# A nanobody against a DUF2513 domain-containing protein

Target, a DUF2513 domain-containing protein or one domain of it: MQTDLEYLKGMLGVFIKAGGPLISANDLKKAGYEISSDKGLFHYYQLIERGYISNHFLEIGDPKKLGLTIGLNEIREWPANVRLTSSGQEFAETLQQKDVFEKLKTISDQPLSVLKDVGVELLKSYAKKKFGLSD

Starting binder, a nanobody of 117 residues: QVQLQESGGGLVQPGGSLRLSCAASGFSLRLYSLRWYRQAPGEEREFVAFISFGNGTTNYADSVKGRFTISRDNGKNTLYLQMNSLKPEDTAVYFCVARLFDLPDSWGQGTQVTVSS

Predicted complex (target, then binder):
């Protein structure tokens, strides 16, 4: 399965658009991003591996603490309270800026850490241009 | 942002060869469009060679076409310029340059190439 950056933008958008600091797997599912599905799991695992998602105790890296119940023959969701880490917030913001997002799609085969780093550099460059700043 | 360091310059006789290297750190060079520029004393910087992001399409200044070859090794994160059949007019400081999309160019420090008998 290949990274679908449009799917990641939408999934991370649920965190960005939330009215509070925490969401759950139910909120993701209602928005069309079921983290126990094949596509949802593939993308959510990448976010977990990068430390872009934490629970309300700021724990990272463990799917079982981040809304997944993992059995021998199945994976199920439970409504853990989850949030974007500071790195996850940075990545999500790069996907929300239209011009940055379109450029990141052309390199969507790269690791998420590379996409975040490139996206942050693009955001910084566009902010300097927009406000007339030069470095 | 990518940091670039050139090496491999030196003194060479006319008709000789040199291979310039440009080591990169910070990001993978595979994501960048890459160039060599050169600058002789009292002259403006002059385009030498280009290799594109992705498919590796190359382009050369007419003055070096057929004599110089740009290449990259993504595994070593290094850009190369193979310079053959060197002429005195190739004497210059050579710079590697990297561009990611429409971001400002990243420039190396330069390496001196001197072609003299």
């Amino acid at each position: 399965m290949q990274t679908d950056l449009e799917y990641l933008k939408g999934m991370l958008g649920v965190f960005i658009k939330a009215g509070g600091p925490l969401i759950s797997a139910n909120d993701l599912k209602k928005a069309g991003y079921e983290i126990s599905s094949d596509k949802g799991l593939f993308h959510y695992y990448q976010l977990i591996e990068r430390g872009y998602i934490s629970n309300h105790f700021l724990e990272i890296g463990d799917p079982k603490k981040l809304g997944l119940t993992i059995g021998l023959n199945e994976i199920r969701e439970w409504p853990a309270n989850v949030r974007l880490t500071s790195s996850g917030q940075e990545f999500a913001e790069t996907l929300q800026q239209k011009d940055v997002f379109e450029k990141l799609k052309t390199i969507s085969d790269q690791p998420l850490s590379v996409l975040k780093d490139v996206g942050v550099e693009l955001l910084k460059s566009y902010a300097k241009k927009k406000f007339g700043l030069s470095d | 942002q990518v940091q670039l360091q050139e090496s491999g310059g030196g003194l060479v006789q006319p008709g000789g060869s040199l291979r310039l290297s440009c080591a990169a750190s910070g990001f993978s060079l595979r994501l960048y469009s890459l160039r060599w520029y050169r600058q002789a004393p009292g002259e403006e910087r002059e385009f030498v060679a280009f290799i594109s992001f992705g498919n590796g399409t190359t382009n050369y200044a007419d003055s070096v076409k057929g004599r110089f070859t740009i290449s990259r090794d993504n595994g070593k994160n290094t850009l190369y310029l193979q310079m053959n059949s060197l002429k005195p007019e190739d004497t210059a400081v050579y710079f590697c340059v990297a561009r990611l999309f429409d971001l400002p160019d990243s420039w190396g420090q330069g390496t001196q190439v001197t072609v003299s008998s």

The site is a largely helical stretch of the target that mixes hydrophobic and charged side chains. From the binder's CDR1 loop, F27 rests against target D117, R30 forms a salt bridge with D109, and L31 lies on I107 and Q110. From CDR3, L100 meets target V118, F101 covers K103, I107 and L122, and L103 sits against E121 and L122. Numbering is sequential along each chain, not an antibody scheme.

All complexes here are modeled, and the binding outcomes drawn from them are predictions rather than measurements. Each variant is compared with the template, meaning the best design so far.

## CDR3 and the surface around target L122

The mutation D to Y at position 102 is computed to be strongly unfavorable. In the template, binder D102 only grazes target K103, L122, Y126 and K129, while the variant has no reliable pose. Tyrosine removes a negative charge near these lysines and adds a bulky ring, and either change could be responsible.

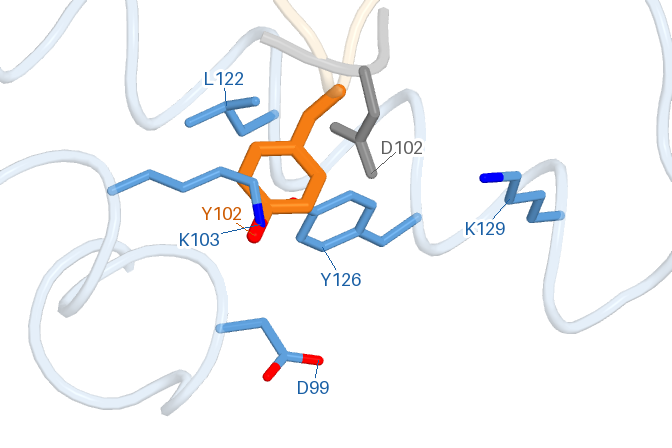
D to Y at position 102, overlaid on the template's pose near target K103, Y126 and K129, with the old side chain gray, the new one orange and target residues blue. Here and below, any dashes link polar atoms that lie close in one sampled model; the text goes by what most predictions agree on, which may be fewer bonds.

Combining D to V at position 102 with L to K at position 103 is also computed to be highly unfavorable. No dependable placement is found for the binder. Valine gives up the charge of D102, and lysine puts a positive charge where leucine lay against target E121 and L122. Pairing with E121 might seem possible, but the model offers no evidence of it.

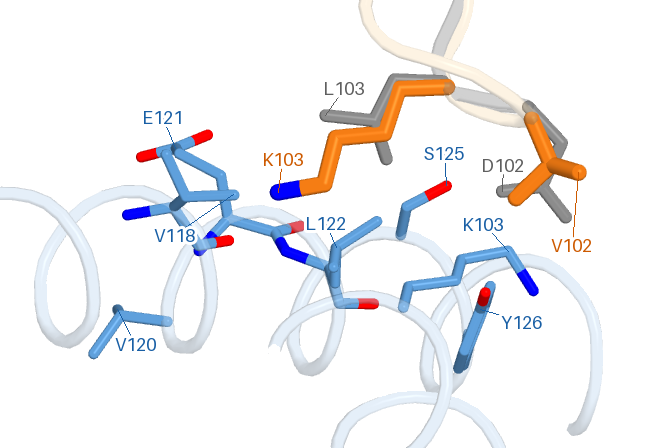
D to V at position 102 and L to K at position 103, overlaid on the template's pose beside target K103, E121 and L122.

With F to L at position 27 and D to S at position 102, the variant is computed to be unfavorable by a wide margin. Binder F27 had rested on target D117, and D102 had skirted K103 and K129. The new pose is too uncertain to interpret. Serine is small, so crowding at 102 is an unlikely explanation, leaving lost charge or the change at 27 as candidates.

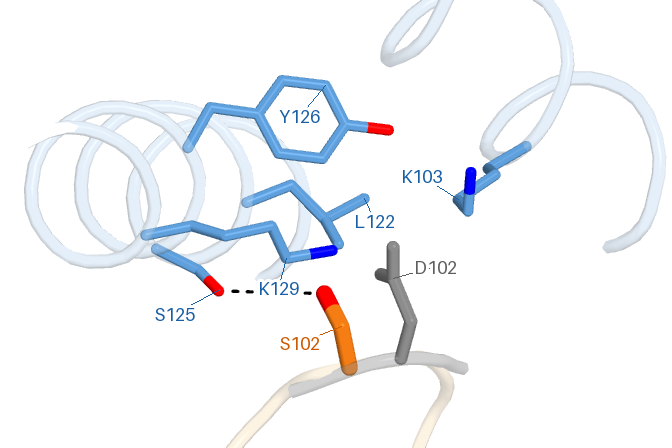
D to S at position 102, with target K103, Y126 and K129.

On its own, L to N at position 103 is computed to be strongly unfavorable. Leucine had lain against target E121 and L122, and with asparagine the binder has no well-defined pose. The side chains are similar in size but differ in polarity, which suggests that this position needs a nonpolar surface.

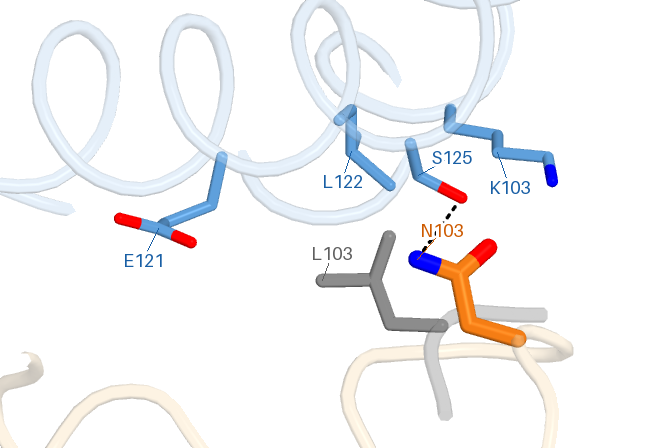
L to N at position 103, with target E121, L122 and S125.

A variant carrying F to Y at position 27 and L to F at position 103 is computed to be very unfavorable. The template's contacts, F27 with target D117 and L103 with E121 and L122, give way to an unresolved pose. Both mutations look conservative, adding a hydroxyl at one site and a ring at the other. The contacts do not explain the result or single out either mutation.

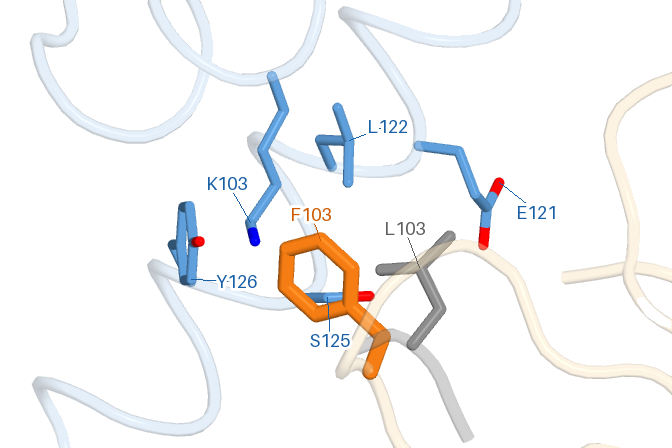
L to F at position 103, with target E121, L122 and Y126.

## CDR1, CDR3 and the patch around target I107

Changing R to K at position 30 is computed to be roughly neutral. The arginine's salt bridge with target D109 disappears, and the lysine only brushes Q110. That bridge therefore seems to contribute little, as is common for ion pairs exposed to water. The template keeps R30.

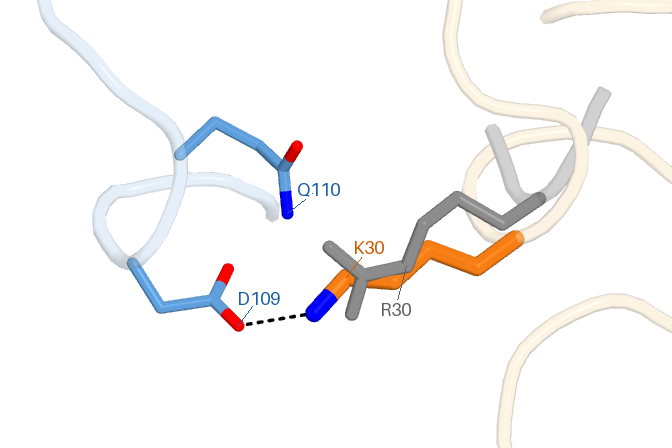
R to K at position 30, with target D109 and Q110.

Together, F to L at position 101 and D to E at position 102 are computed to be unfavorable. Binder F101 had spanned target K103, I107 and L122, with D102 lightly touching the surface alongside, and the variant cannot be placed reliably. Leucine stays hydrophobic and glutamate stays acidic, so shape or reach may matter at one or both positions.

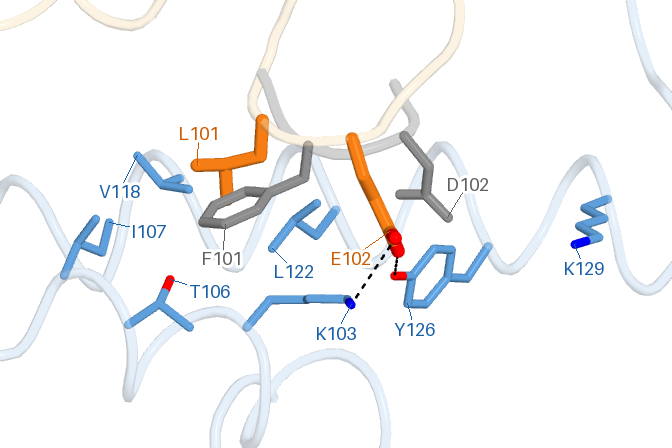
F to L at position 101 and D to E at position 102, with target K103, I107, L122 and K129.

The single mutation L to I at position 31 is computed to be favorable. Both side chains lie against target I107 and Q110, so the partners alone do not explain the gain. Isoleucine branches closer to the backbone and may subtly change how the loop sits. This variant becomes the template. In its model, binder F27 rests on target V114, F101 also reaches V118, and D102 forms a salt bridge with K129.

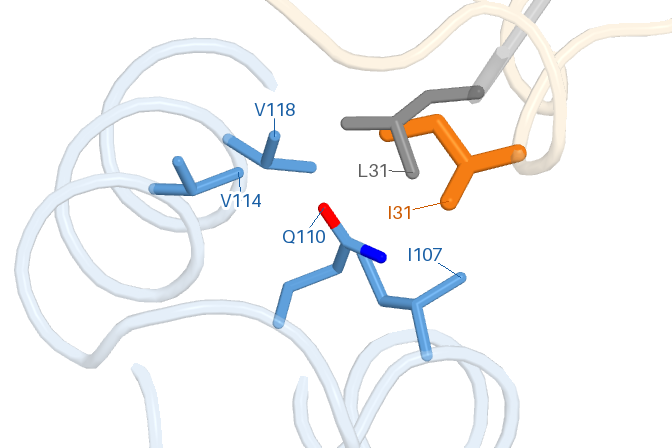
L to I at position 31, with target I107, Q110, V114 and V118.

Introducing L to F at position 100 along with F to Y at position 101 is computed to be unfavorable. Binder F100 extends from target V118 to E121 and L122, while Y101 keeps K103, V118 and L122 but loses I107. The pose shifts: R30 trades D109 for D117, I31 moves from I107 to D117 and V118, and F27 leaves V114. The extra bulk or the new hydroxyl may fit poorly on this hydrophobic patch, despite the wider reach at 100.

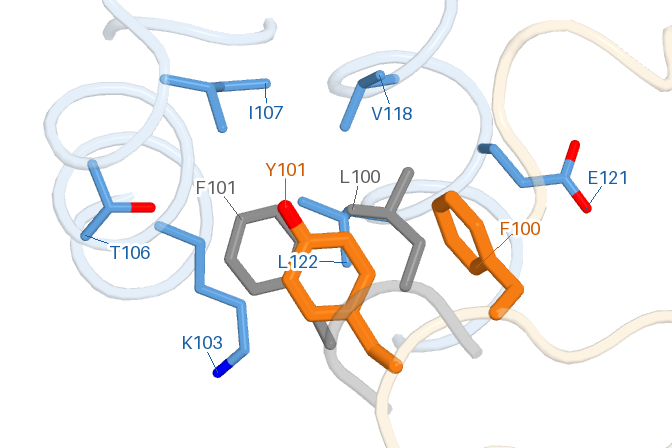
L to F at position 100 and F to Y at position 101, with target I107, V118, E121 and L122.

## The helical face from target V114 to K129

The pair F to N at position 27 and I to S at position 31 is computed to be strongly unfavorable. The binder shifts, with N27 hydrogen bonding to target E121 in place of the ring's contact with V114, and S31 lying on D117 and V118 instead of I107 and Q110. Binder F53 gains Q110, L100 gains E121 and L103 gains S125, but the R30 bridge to D109 and the D102 bridge to K129 are lost. The new contacts apparently cannot offset the loss of nonpolar surface and ion pairs.

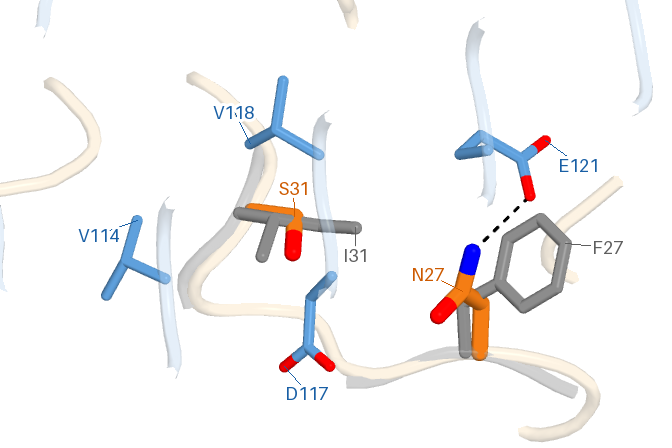
F to N at position 27 and I to S at position 31, with the old binder overlaid on the new pose near target V114, D117, V118 and E121.

When L to V at position 100 accompanies D to S at position 102, the result is computed to be highly unfavorable. Binder L100 had touched target V118 and D102 had paired with K129, whereas the variant has no trustworthy pose. Valine has a shorter reach and serine cannot form a salt bridge, so either could contribute.

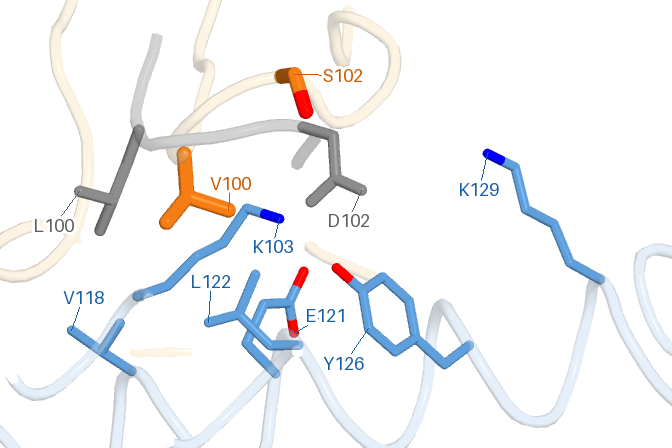
L to V at position 100 and D to S at position 102, with target V118, L122 and K129.

Making F to T at position 101 and D to E at position 102 is computed to be very unfavorable. The ring had covered target K103, I107, V118 and L122 while D102 paired with K129, and the binder's placement is now uncertain. This variant fares worse against its template than the earlier one with L101 and E102. Small, polar threonine plausibly covers the patch less well than leucine, although the templates differ.

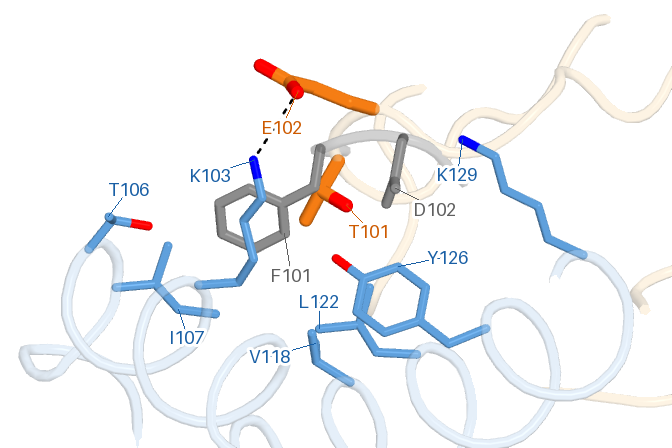
F to T at position 101 and D to E at position 102, with target K103, I107, V118, L122 and K129.

The combination of F to V at position 27 and S to I at position 28 is computed to be favorable. The pose shifts, and V27 just grazes target E121 where F27 had rested on V114. Binder S28 had skimmed Q110, but I28 sits against D117. R30 switches its bridge from D109 to D117, and I31 leaves I107 and Q110 for D117 and V118.

Similar movements appeared in unfavorable variants, so the shift alone is unlikely to explain the gain. A smaller residue at 27 beside a hydrophobic one at 28 may suit this position on the helix. Both mutations enter the template.

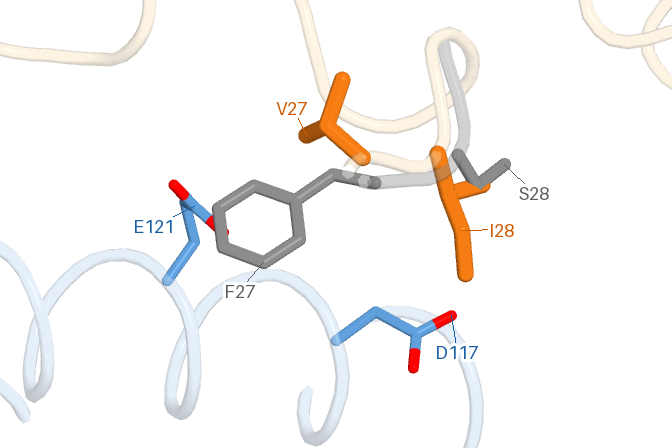
F to V at position 27 and S to I at position 28, with the old binder overlaid on the new pose near target D117 and E121.

Next, I to A at position 31 with L to F at position 103 is computed to be favorable. Alanine keeps the isoleucine's contacts with target D117, V118 and E121. Binder F103 lies on S125, Y126 and K129, where leucine had met L122, S125 and Y126. Binder G26 and I28 gain backbone hydrogen bonds to K124 and E121 respectively, and V27 settles on E121, while D102 loses a hydrogen bond to Y126.

Alanine may let CDR1 approach more closely, and the ring may suit Y126 and the aliphatic part of K129, but neither mutation is isolated. F103 was also in a strongly unfavorable variant with Y27, so its value may depend on CDR1. Both mutations are carried forward.

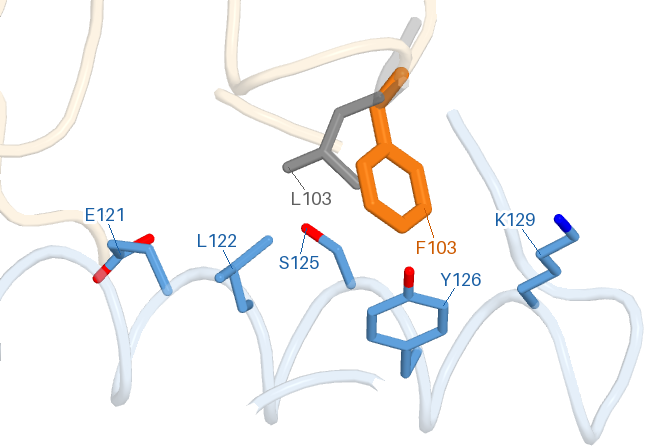
L to F at position 103, with target L122, S125, Y126 and K129.

## CDR2 and the borders of the interface

Replacing S with N at position 52 is computed to be about neutral. Neither side chain makes a lasting contact with the target, which probably explains why this polar exchange matters so little. The template is unchanged.

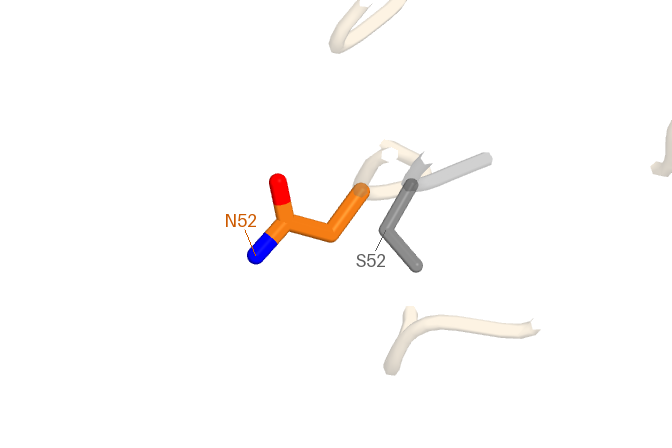
S to N at position 52, with no target residue close enough to be drawn.

The variant with S to A at position 33 and F to M at position 101 is computed to be essentially neutral. Binder position 33 has no steady target contact in either form. M101 retains target K103, V118 and L122 but not I107, suggesting that a long, flexible hydrophobic chain can stand in for the ring. Neither mutation is kept.

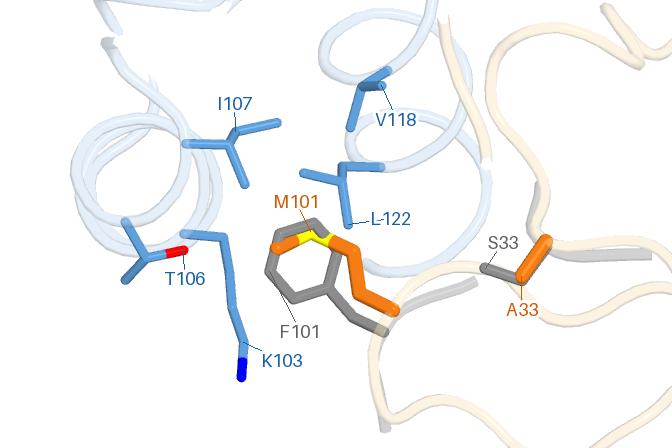
S to A at position 33 and F to M at position 101, with target K103, I107, V118 and L122.

## What this target wants from a binder

The best design carries V27, I28, A31 and F103. It is computed to be far more favorable than the starting nanobody, and its interface is modeled with confidence.

Final sequence: QVQLQESGGGLVQPGGSLRLSCAASGVILRAYSLRWYRQAPGEEREFVAFISFGNGTTNYADSVKGRFTISRDNGKNTLYLQMNSLKPEDTAVYFCVARLFDFPDSWGQGTQVTVSS

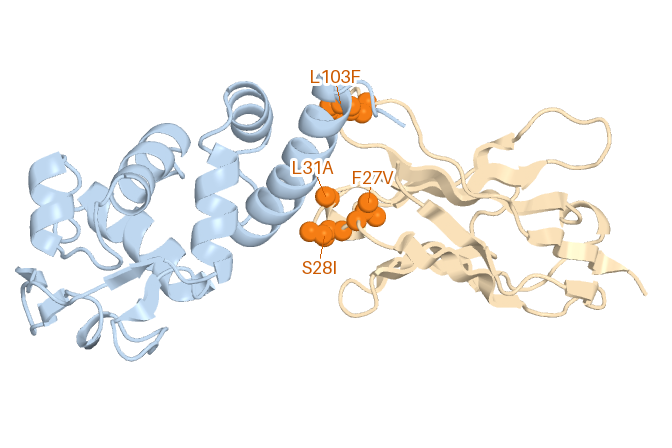
The whole final complex, with the target pale blue, the binder pale orange and side chains that differ from the start as orange spheres.

The predictions favor a hydrophobic CDR3 with an acidic residue in its midst. Binder L100 lies on target E121 and L122, F101 covers K103, I107, V118 and L122, and F103 meets S125, Y126 and K129. Position 101 appears to need a sizeable nonpolar side chain, with methionine tolerated. D102, which now pairs with target K103, is worth keeping: every variant replacing it is computed to be unfavorable, although only tyrosine was tried alone.

In CDR1, the predictions favor V27, I28 and a small A31 against the helix around target D117 and E121. Hydrogen bonds from binder G26, I28 and Y32 and the R30 bridge to D117 accompany this packing, while F53 of CDR2 covers target I107, Q110 and V114.

The models argue against asparagine at 103, polar residues at 27 and 31 together, and F100 combined with Y101. They also caution against judging a design by new contacts alone, since some variants gain contacts and still lose predicted binding.